Interviewer: The target is a minimal CRISPR polymerase domain-containing protein from Thermogemmatispora, possibly just one domain: MGVIEHRSGYQVERVYGIDGDKIGARLEALFIQNDLAEIRRFSQRVTEAMEEIKRLIKCNDGDIVFCSGDSILFLGNFEDEWCRWILQRFAELTGCTASMGVGESPQEAYLGLKLAKAVGGGALIYYRQWETCP

The starting design is a 70-residue minibinder: HLSLAERKEEYFQEFRGIAKKAIKNIKKKKDPDEKREYSNALIQLSQLVVKQLGTKKAKELLEEVKRELQ

A model of the two together, with the target as the first chain:
Amino acid sequence: MGVIEHRSGYQVERVYGIDGDKIGARLEALFIQNDLAEIRRFSQRVTEAMEEIKRLIKCNDGDIVFCSGDSILFLGNFEDEWCRWILQRFAELTGCTASMGVGESPQEAYLGLKLAKAVGGGALIYYRQWETCP
Amino acid sequence: HLSLAERKEEYFQEFRGIAKKAIKNIKKKKDPDEKREYSNALIQLSQLVVKQLGTKKAKELLEEVKRELQ
């Protein structure tokens, strides 16, 4: 857990990657159960969750780079608590956890997201740049 | 009201906890492609943490990660 500190006189935007956990596995299980009604309901819940999260990002001055399926890549400057609340919101709407990676570059956000998945999902992983004194 | 050094130590301890949990979960993966992907990500992120913190503890954690994931 960490926060990118702003340099005097400007803000540094961060890159965020969010992705639902085991969405495909959940859907696969429903196919095996041959439950078309639940397949439809689950798909709708994921779609609604993604639309809600996109709206929340936009309403809080975020810039969505892409959104596909259960994944969003976005830019902005959000507090840790807001990010955790977004993950909780996804879980409330879908019944599945989501994971988020954060960094100052797409690479760092991607690596953070992969690590969040590796620890079992439902995690927020920051790569944090530490300013050293000159 | 933590000093910079205390904030770095707190971040390191959080990362260390995450890394140890990731090692356990990665070792349990049955899909070799997933194991490789997540192992590489943890190693790369641990390398970035060493670069940022520069501490002996961070370097030791990186070596532990490499050793555990061979």
């Amino acid at each position: 857990m960490g926060v990118i500190e702003h340099r005097s006189g400007y803000q540094v935007e961060r890159v965020y990657g969010i992705d639902g956990d085991k969405i495909g596995a959940r859907l696969e299980a429903l196919f095996i159960q041959n439950d078309l009604a639940e397949i439809r309901r689950f798909s709708q819940r994921v779609t609604e969750a993604m639309e809600e999260i996109k709206r929340l990002i936009k309403c809080n001055d975020g810039d969505i780079v892409f959104c596909s399926g259960d994944s969003i890549l976005f830019l902005g400057n959000f507090e840790d608590e807001w990010c955790r609340w977004i993950l909780q919101r996804f879980a409330e709407l879908t019944g599945c956890t989501a994971s988020m990676g954060v960094g100052e570059s797409p690479q760092e956000a991607y690596l953070g997201l992969k690590l969040a998945k590796a620890v079992g999902g439902g995690a927020l992983i920051y790569y944090r740049q530490w300013e050293t004194c000159p | 009201h933590l000093s910079l050094a205390e904030r770095k130590e707190e971040y390191f301890q959080e990362f260390r906890g995450i890394a140890k949990k990731a090692i356990k979960n990665i070792k349990k993966k049955k899909d070799p492609d997933e194991k490789r992907e997540y192992s590489n990500a943890l190693i790369q992120l641990s390398q970035l943490v060493v670069k940022q913190l520069g501490t002996k503890k961070a370097k030791e954690l990186l070596e532990e990660v490499k050793r555990e994931l061979q």

Where does it sit?

Designer: Its two helices cover the target's helical residues Leu111, Lys114, Leu115, Ala118 and Val119, and a strand and loop running from Ile125 to Trp130. Every residue numbered above 100 is the target's, and every substitution is in the binder. All structures and binding effects here are computed, not measured.

Interviewer: Does Glu37Ile/Gln44His/Gln52Met cost us any predicted binding?

Designer: Yes, predicted binding falls. The mutant has no reliable pose, but it gives up Glu37's salt bridge to Lys114 and the Gln52 amide, which hydrogen-bonds to Tyr127 and Trp130's backbone. Nonpolar replacements can supply neither.

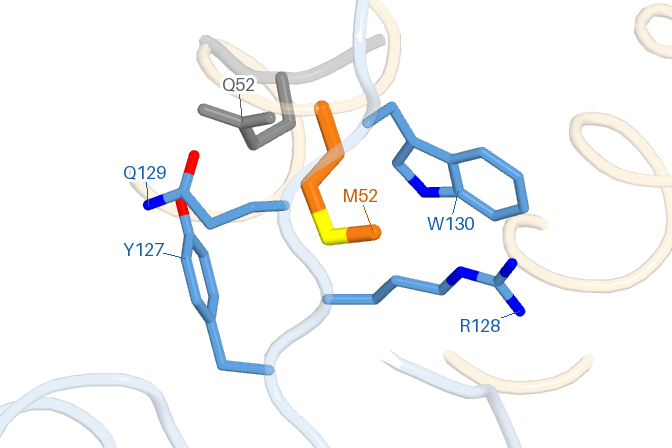
Gln52Met, overlaid on the earlier pose near target Tyr127 and Trp130, with the old side chain gray, the new one orange and target residues blue. Throughout, dashed lines are the polar contacts of just the one model drawn; the discussion ignores those that don't recur across predictions.

Interviewer: Can I order Ser3Thr/Arg7Glu/Glu10Ala without worrying?

Designer: Yes, binding should improve, and this becomes the working design. Arg7 lay against Trp130, whereas Glu7 forms a salt bridge with Arg128. Positions 3 and 10 make no lasting target contact, so the charge reversal is the likeliest cause, though it isn't isolated.

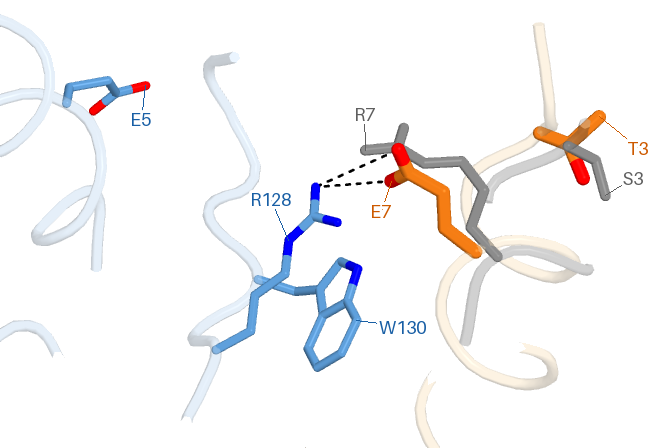
Arg7Glu and Ser3Thr, with target Arg128 and Trp130.

Interviewer: Would you expect Val49Ile to destabilise the complex?

Designer: No, I'd expect a more stable complex, so we keep it. Valine only grazes Tyr127, while isoleucine, one carbon larger, rests against it and probably fills a small gap. The binder's Tyr11 also gains a hydrogen bond to Arg128's backbone.

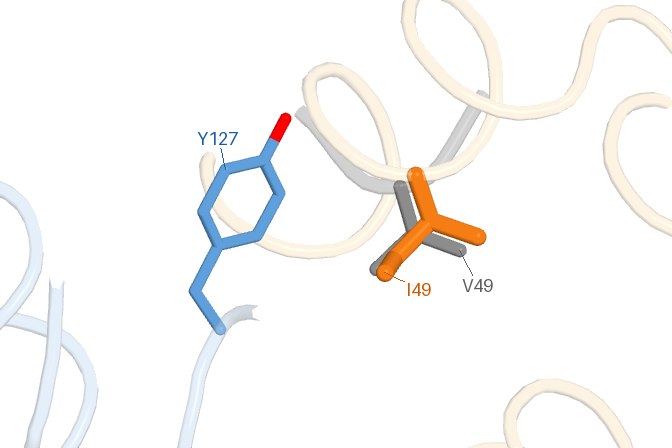
Val49Ile beside target Tyr127.

Interviewer: Real talk, is Glu14Ile/Ile49Met/Gln52Tyr bad news?

Designer: Yes, predicted binding suffers badly. Glu14 hydrogen-bonded to Tyr126, and Ile49 and Gln52 both engaged Tyr127. Disturbing them together may undo the fit along that stretch, but the mutant can't be placed with confidence.

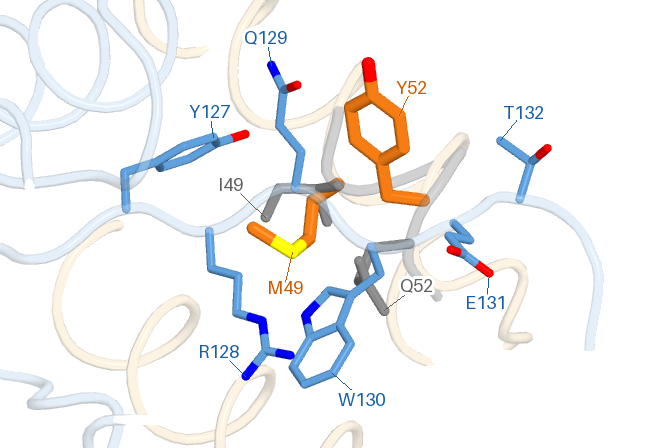
Gln52Tyr and Ile49Met, with target Tyr127 through Thr132.

Interviewer: Does Leu45Met cost us anything?

Designer: No, it brings a large predicted gain and joins the working design. Leucine touched Leu111 and Leu115; methionine reaches Tyr127 instead, and the binder's Tyr11 now meets that residue too. The longer, unbranched side chain probably reaches the aromatic ring more easily.

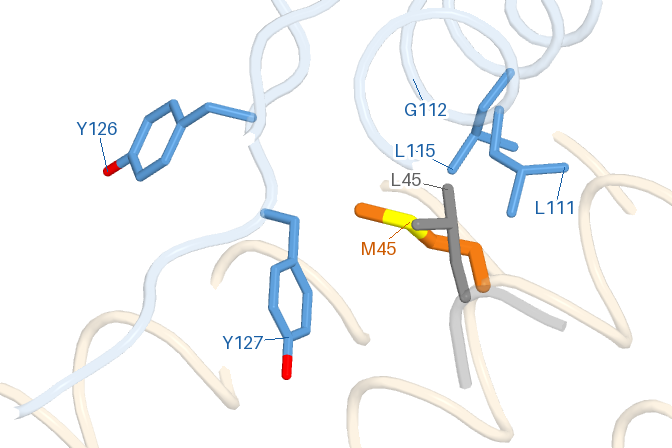
Leu45Met among target Leu111, Leu115 and Tyr127.

Interviewer: Can I safely order Lys8Arg/Tyr38Trp/Leu42Met?

Designer: No, binding is expected to drop sharply. Lys8 lay on Trp130, Tyr38 on Lys117 and Ala118, and Leu42 on Leu115. Longer or bulkier replacements might crowd these spots, but there is no dependable pose to show it.

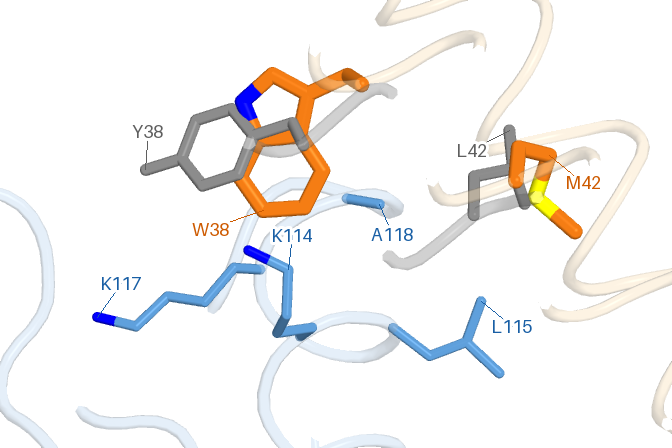
Tyr38Trp and Leu42Met, with target Lys114, Leu115, Lys117 and Ala118.

Interviewer: Would Glu7Gly/Glu14Asp/Phe15Asn destabilise the complex?

Designer: Yes, severely, according to the prediction. Gly7 loses the Arg128 salt bridge, the shorter Asp14 loses the Tyr126 hydrogen bond, and Asn15 gives up a light touch on Leu115. Glycine may also loosen the helix, so I can't blame one substitution.

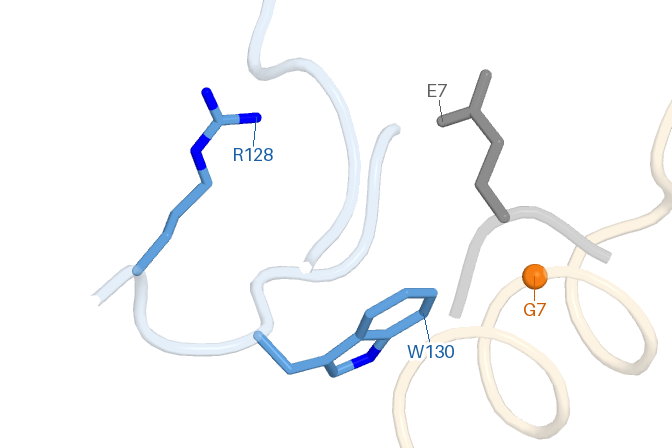
Glu7Gly near target Arg128 and Trp130.

Interviewer: Is there a price for Gln44Met/Met45Tyr/Gly54Lys?

Designer: No, modelled binding improves, and all three carry forward. Met45 contacted only Tyr127. Tyr45 also spans Leu111, Gly112, Leu115 and Ile125, and hydrogen-bonds to Tyr127's backbone. Met44 stays on Leu111, and position 54 stays off the target. A ring bridging helix and strand is a plausible explanation, though the substitutions come together.

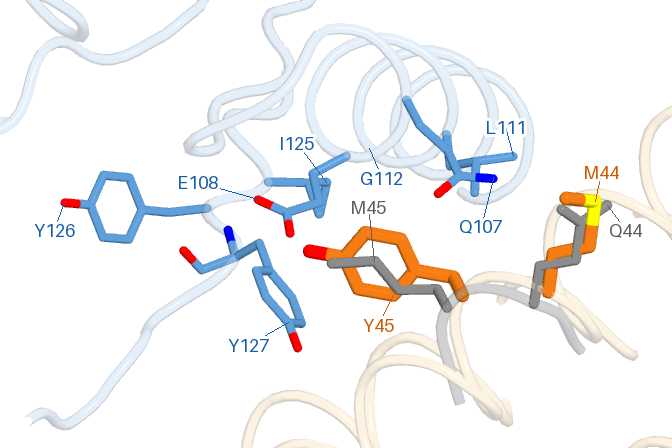
Met45Tyr and Gln44Met, with target Leu111, Gly112, Ile125 and Tyr127.

Interviewer: Could I order Glu7Lys/Lys21Glu/Tyr45Met without concern?

Designer: No, predicted binding falls steeply. Lys7 still touches Trp130 but replaces Arg128's salt-bridge partner with a like charge, while Met45 retreats to Tyr127 alone. Either could hurt. Glu21 keeps the Val119 contact.

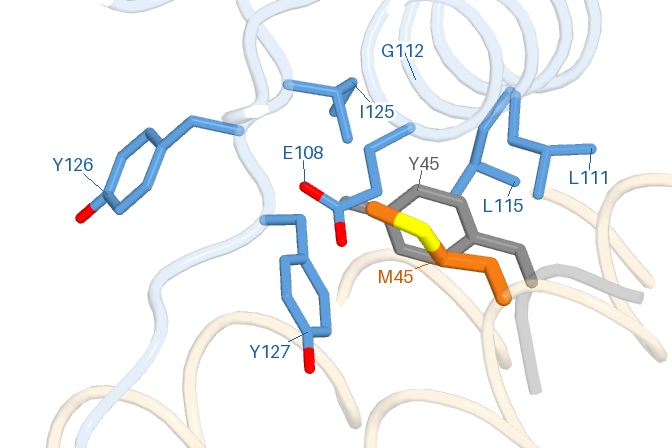
Tyr45Met among target Leu111, Leu115, Ile125 and Tyr127.

Interviewer: Would you expect Leu4Val/Lys8Ile/Tyr38Asp to unsettle the complex?

Designer: No, computed stability is about the same, so the working design stands. Val4 and Ile8 still meet Trp130. Asp38 keeps Ala118 but loses Lys114 and Lys117, which suggests the ring there is dispensable, or that new contacts from the binder's Leu42 and Leu48 compensate.

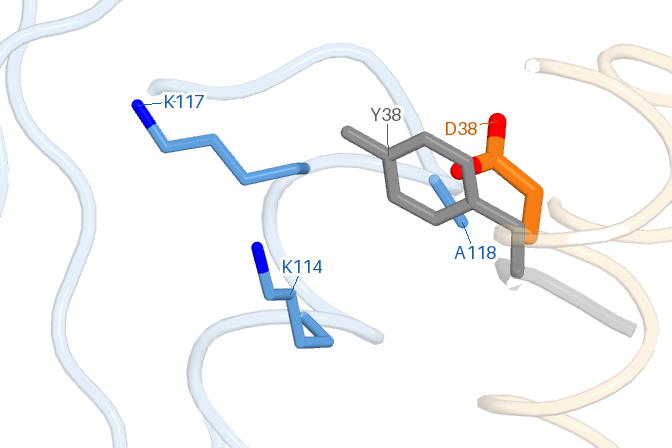
Tyr38Asp beside target Lys114, Lys117 and Ala118.

Interviewer: Frankly, is Ile18Trp bad news?

Designer: No, the prediction is neutral, and Ile18 stays. Tryptophan covers the same Leu115 and Ile125, so the extra bulk seems tolerated without adding anything.

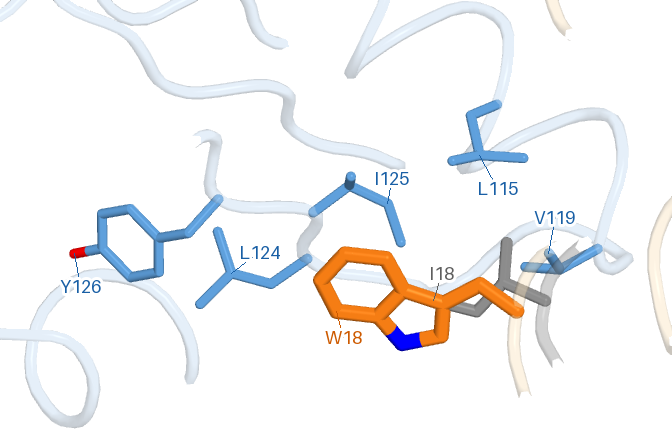
Ile18Trp near target Leu115, Val119 and Ile125.

Interviewer: Do we lose anything with Lys8Ile/Ala22Phe/Tyr45Ile?

Designer: Yes, a great deal of predicted binding, and no trustworthy pose remains. Ile8 appeared in a neutral mutant, so suspicion falls on the others. Ile45 lacks tyrosine's reach and hydroxyl, and phenylalanine may not fit where Ala22 skims Leu115, Ala118 and Val119.

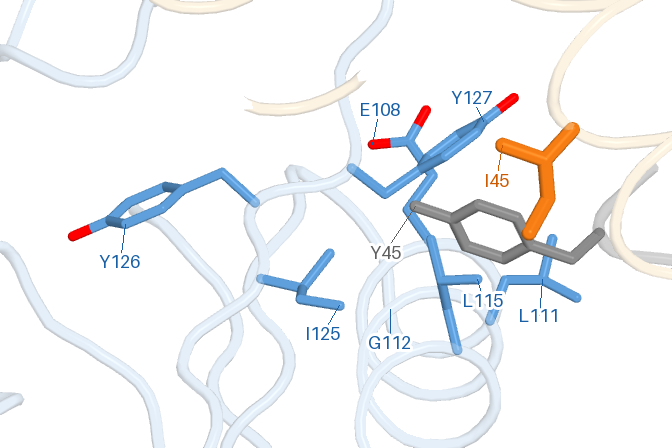
Tyr45Ile among target Leu111, Leu115, Ile125 and Tyr127.

Interviewer: Is Lys8Met/Ile18Trp/Leu53Ser safe to order?

Designer: No, binding is predicted to drop. Met8 and Trp18 keep their predecessors' partners, and Trp18 alone is neutral. Leu53 leaned on Trp130, which serine hardly reaches, so lost nonpolar cover of that ring is my best guess.

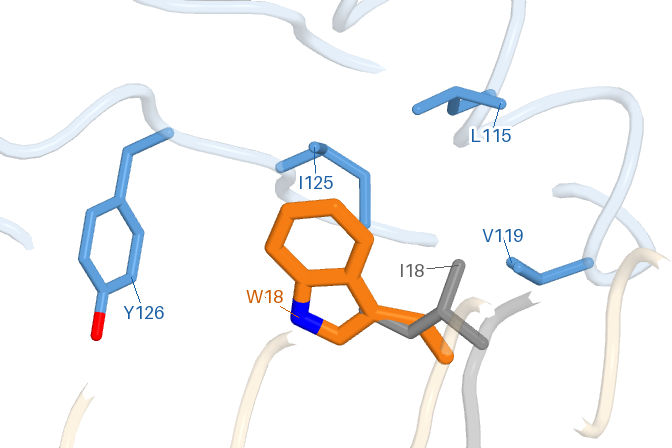
Ile18Trp, with target Leu115, Val119, Ile125 and Tyr126.

Interviewer: Would Ile18Val destabilise the complex?

Designer: No, modelled stability holds, and the working design is unchanged. Valine still reaches Leu115 and Ile125, so this patch appears to accept nonpolar side chains of quite different sizes.

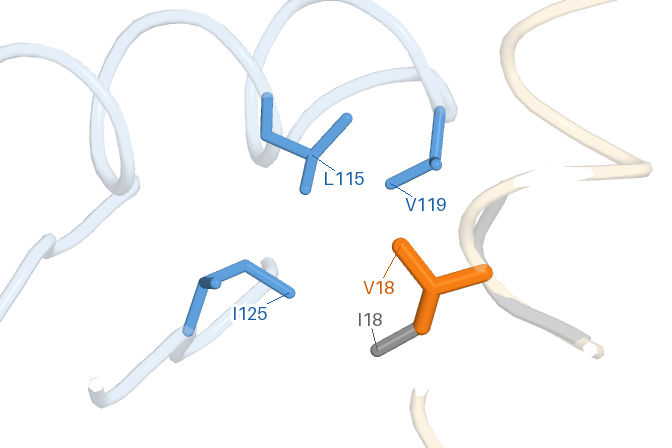
Ile18Val near target Leu115, Val119 and Ile125.

Interviewer: Honestly, is Lys21Ile trouble?

Designer: No, it's predicted to be neutral, so Lys21 remains. Both side chains lie against Val119, suggesting that the contact uses lysine's carbon chain rather than its charge.

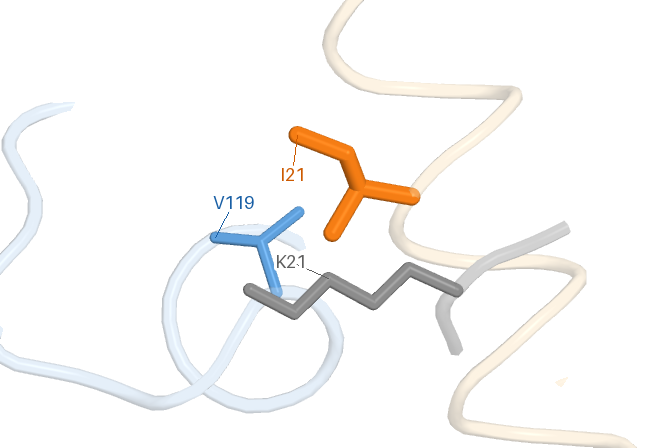
Lys21Ile beside target Val119.

Interviewer: Does Ile49Phe cost us anything?

Designer: Yes, the predicted loss is large. Phenylalanine loses isoleucine's contact with Tyr127 and finds no steady replacement. The binder's Glu7 also loses its bonds to Arg128 and Trp130, and Tyr11 its hydrogen bond to Tyr126's backbone. The ring is probably too big and shifts the neighbouring interface.

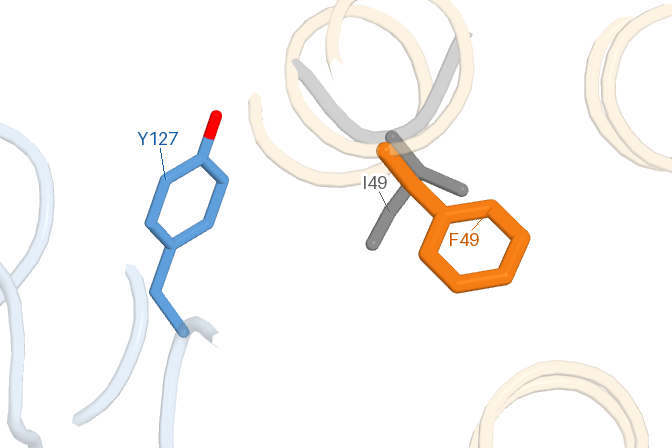
Ile49Phe beside target Tyr127.

Interviewer: Which design comes out best overall?

Designer: The one carrying Ser3Thr/Arg7Glu/Glu10Ala/Gln44Met/Leu45Tyr/Val49Ile/Gly54Lys. Its interface is confidently modelled, and it is predicted to bind far better than the start.

Its sequence is: HLTLAEEKEAYFQEFRGIAKKAIKNIKKKKDPDEKREYSNALIMYSQLIVKQLKTKKAKELLEEVKRELQ

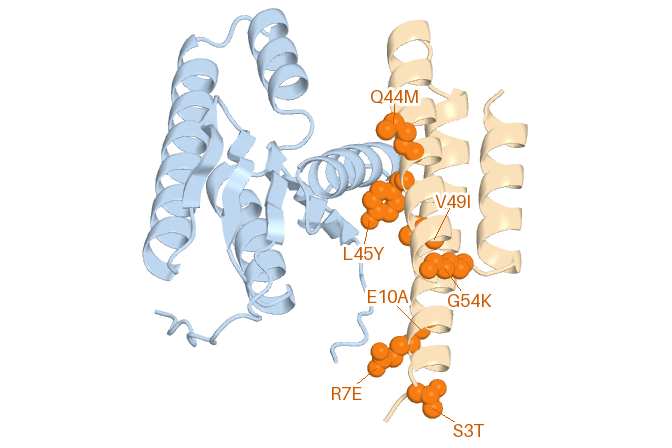
The whole final complex, with the target pale blue, the binder pale orange and side chains that differ from the start as orange spheres.

Interviewer: So what does this target want from a binder?

Designer: The predictions favor close packing around the target's Tyr127, with the clearest evidence at binder positions 45 and 49. At 45, methionine beats leucine, and the best design has a tyrosine that spans helix and strand and bonds to the backbone. At 49, size seems tightly limited: isoleucine beats valine, while phenylalanine fares far worse.

They also appear to favor an acidic residue at 7 facing Arg128, and nonpolar cover for Trp130 from positions 4, 8 and 53, though that evidence comes from combined substitutions. The binder's Tyr11 and Asn25 hydrogen-bond to the target's backbone, but neither is varied. Positions 18 and 21 are forgiving, with every side chain tried keeping its packing partners.

Besides a phenyl ring at 49, the predictions discourage combinations that remove the glutamates at 7, 14 or 37, replace Gln52, shrink Tyr45 or Leu53, or add bulk at 22 or 38.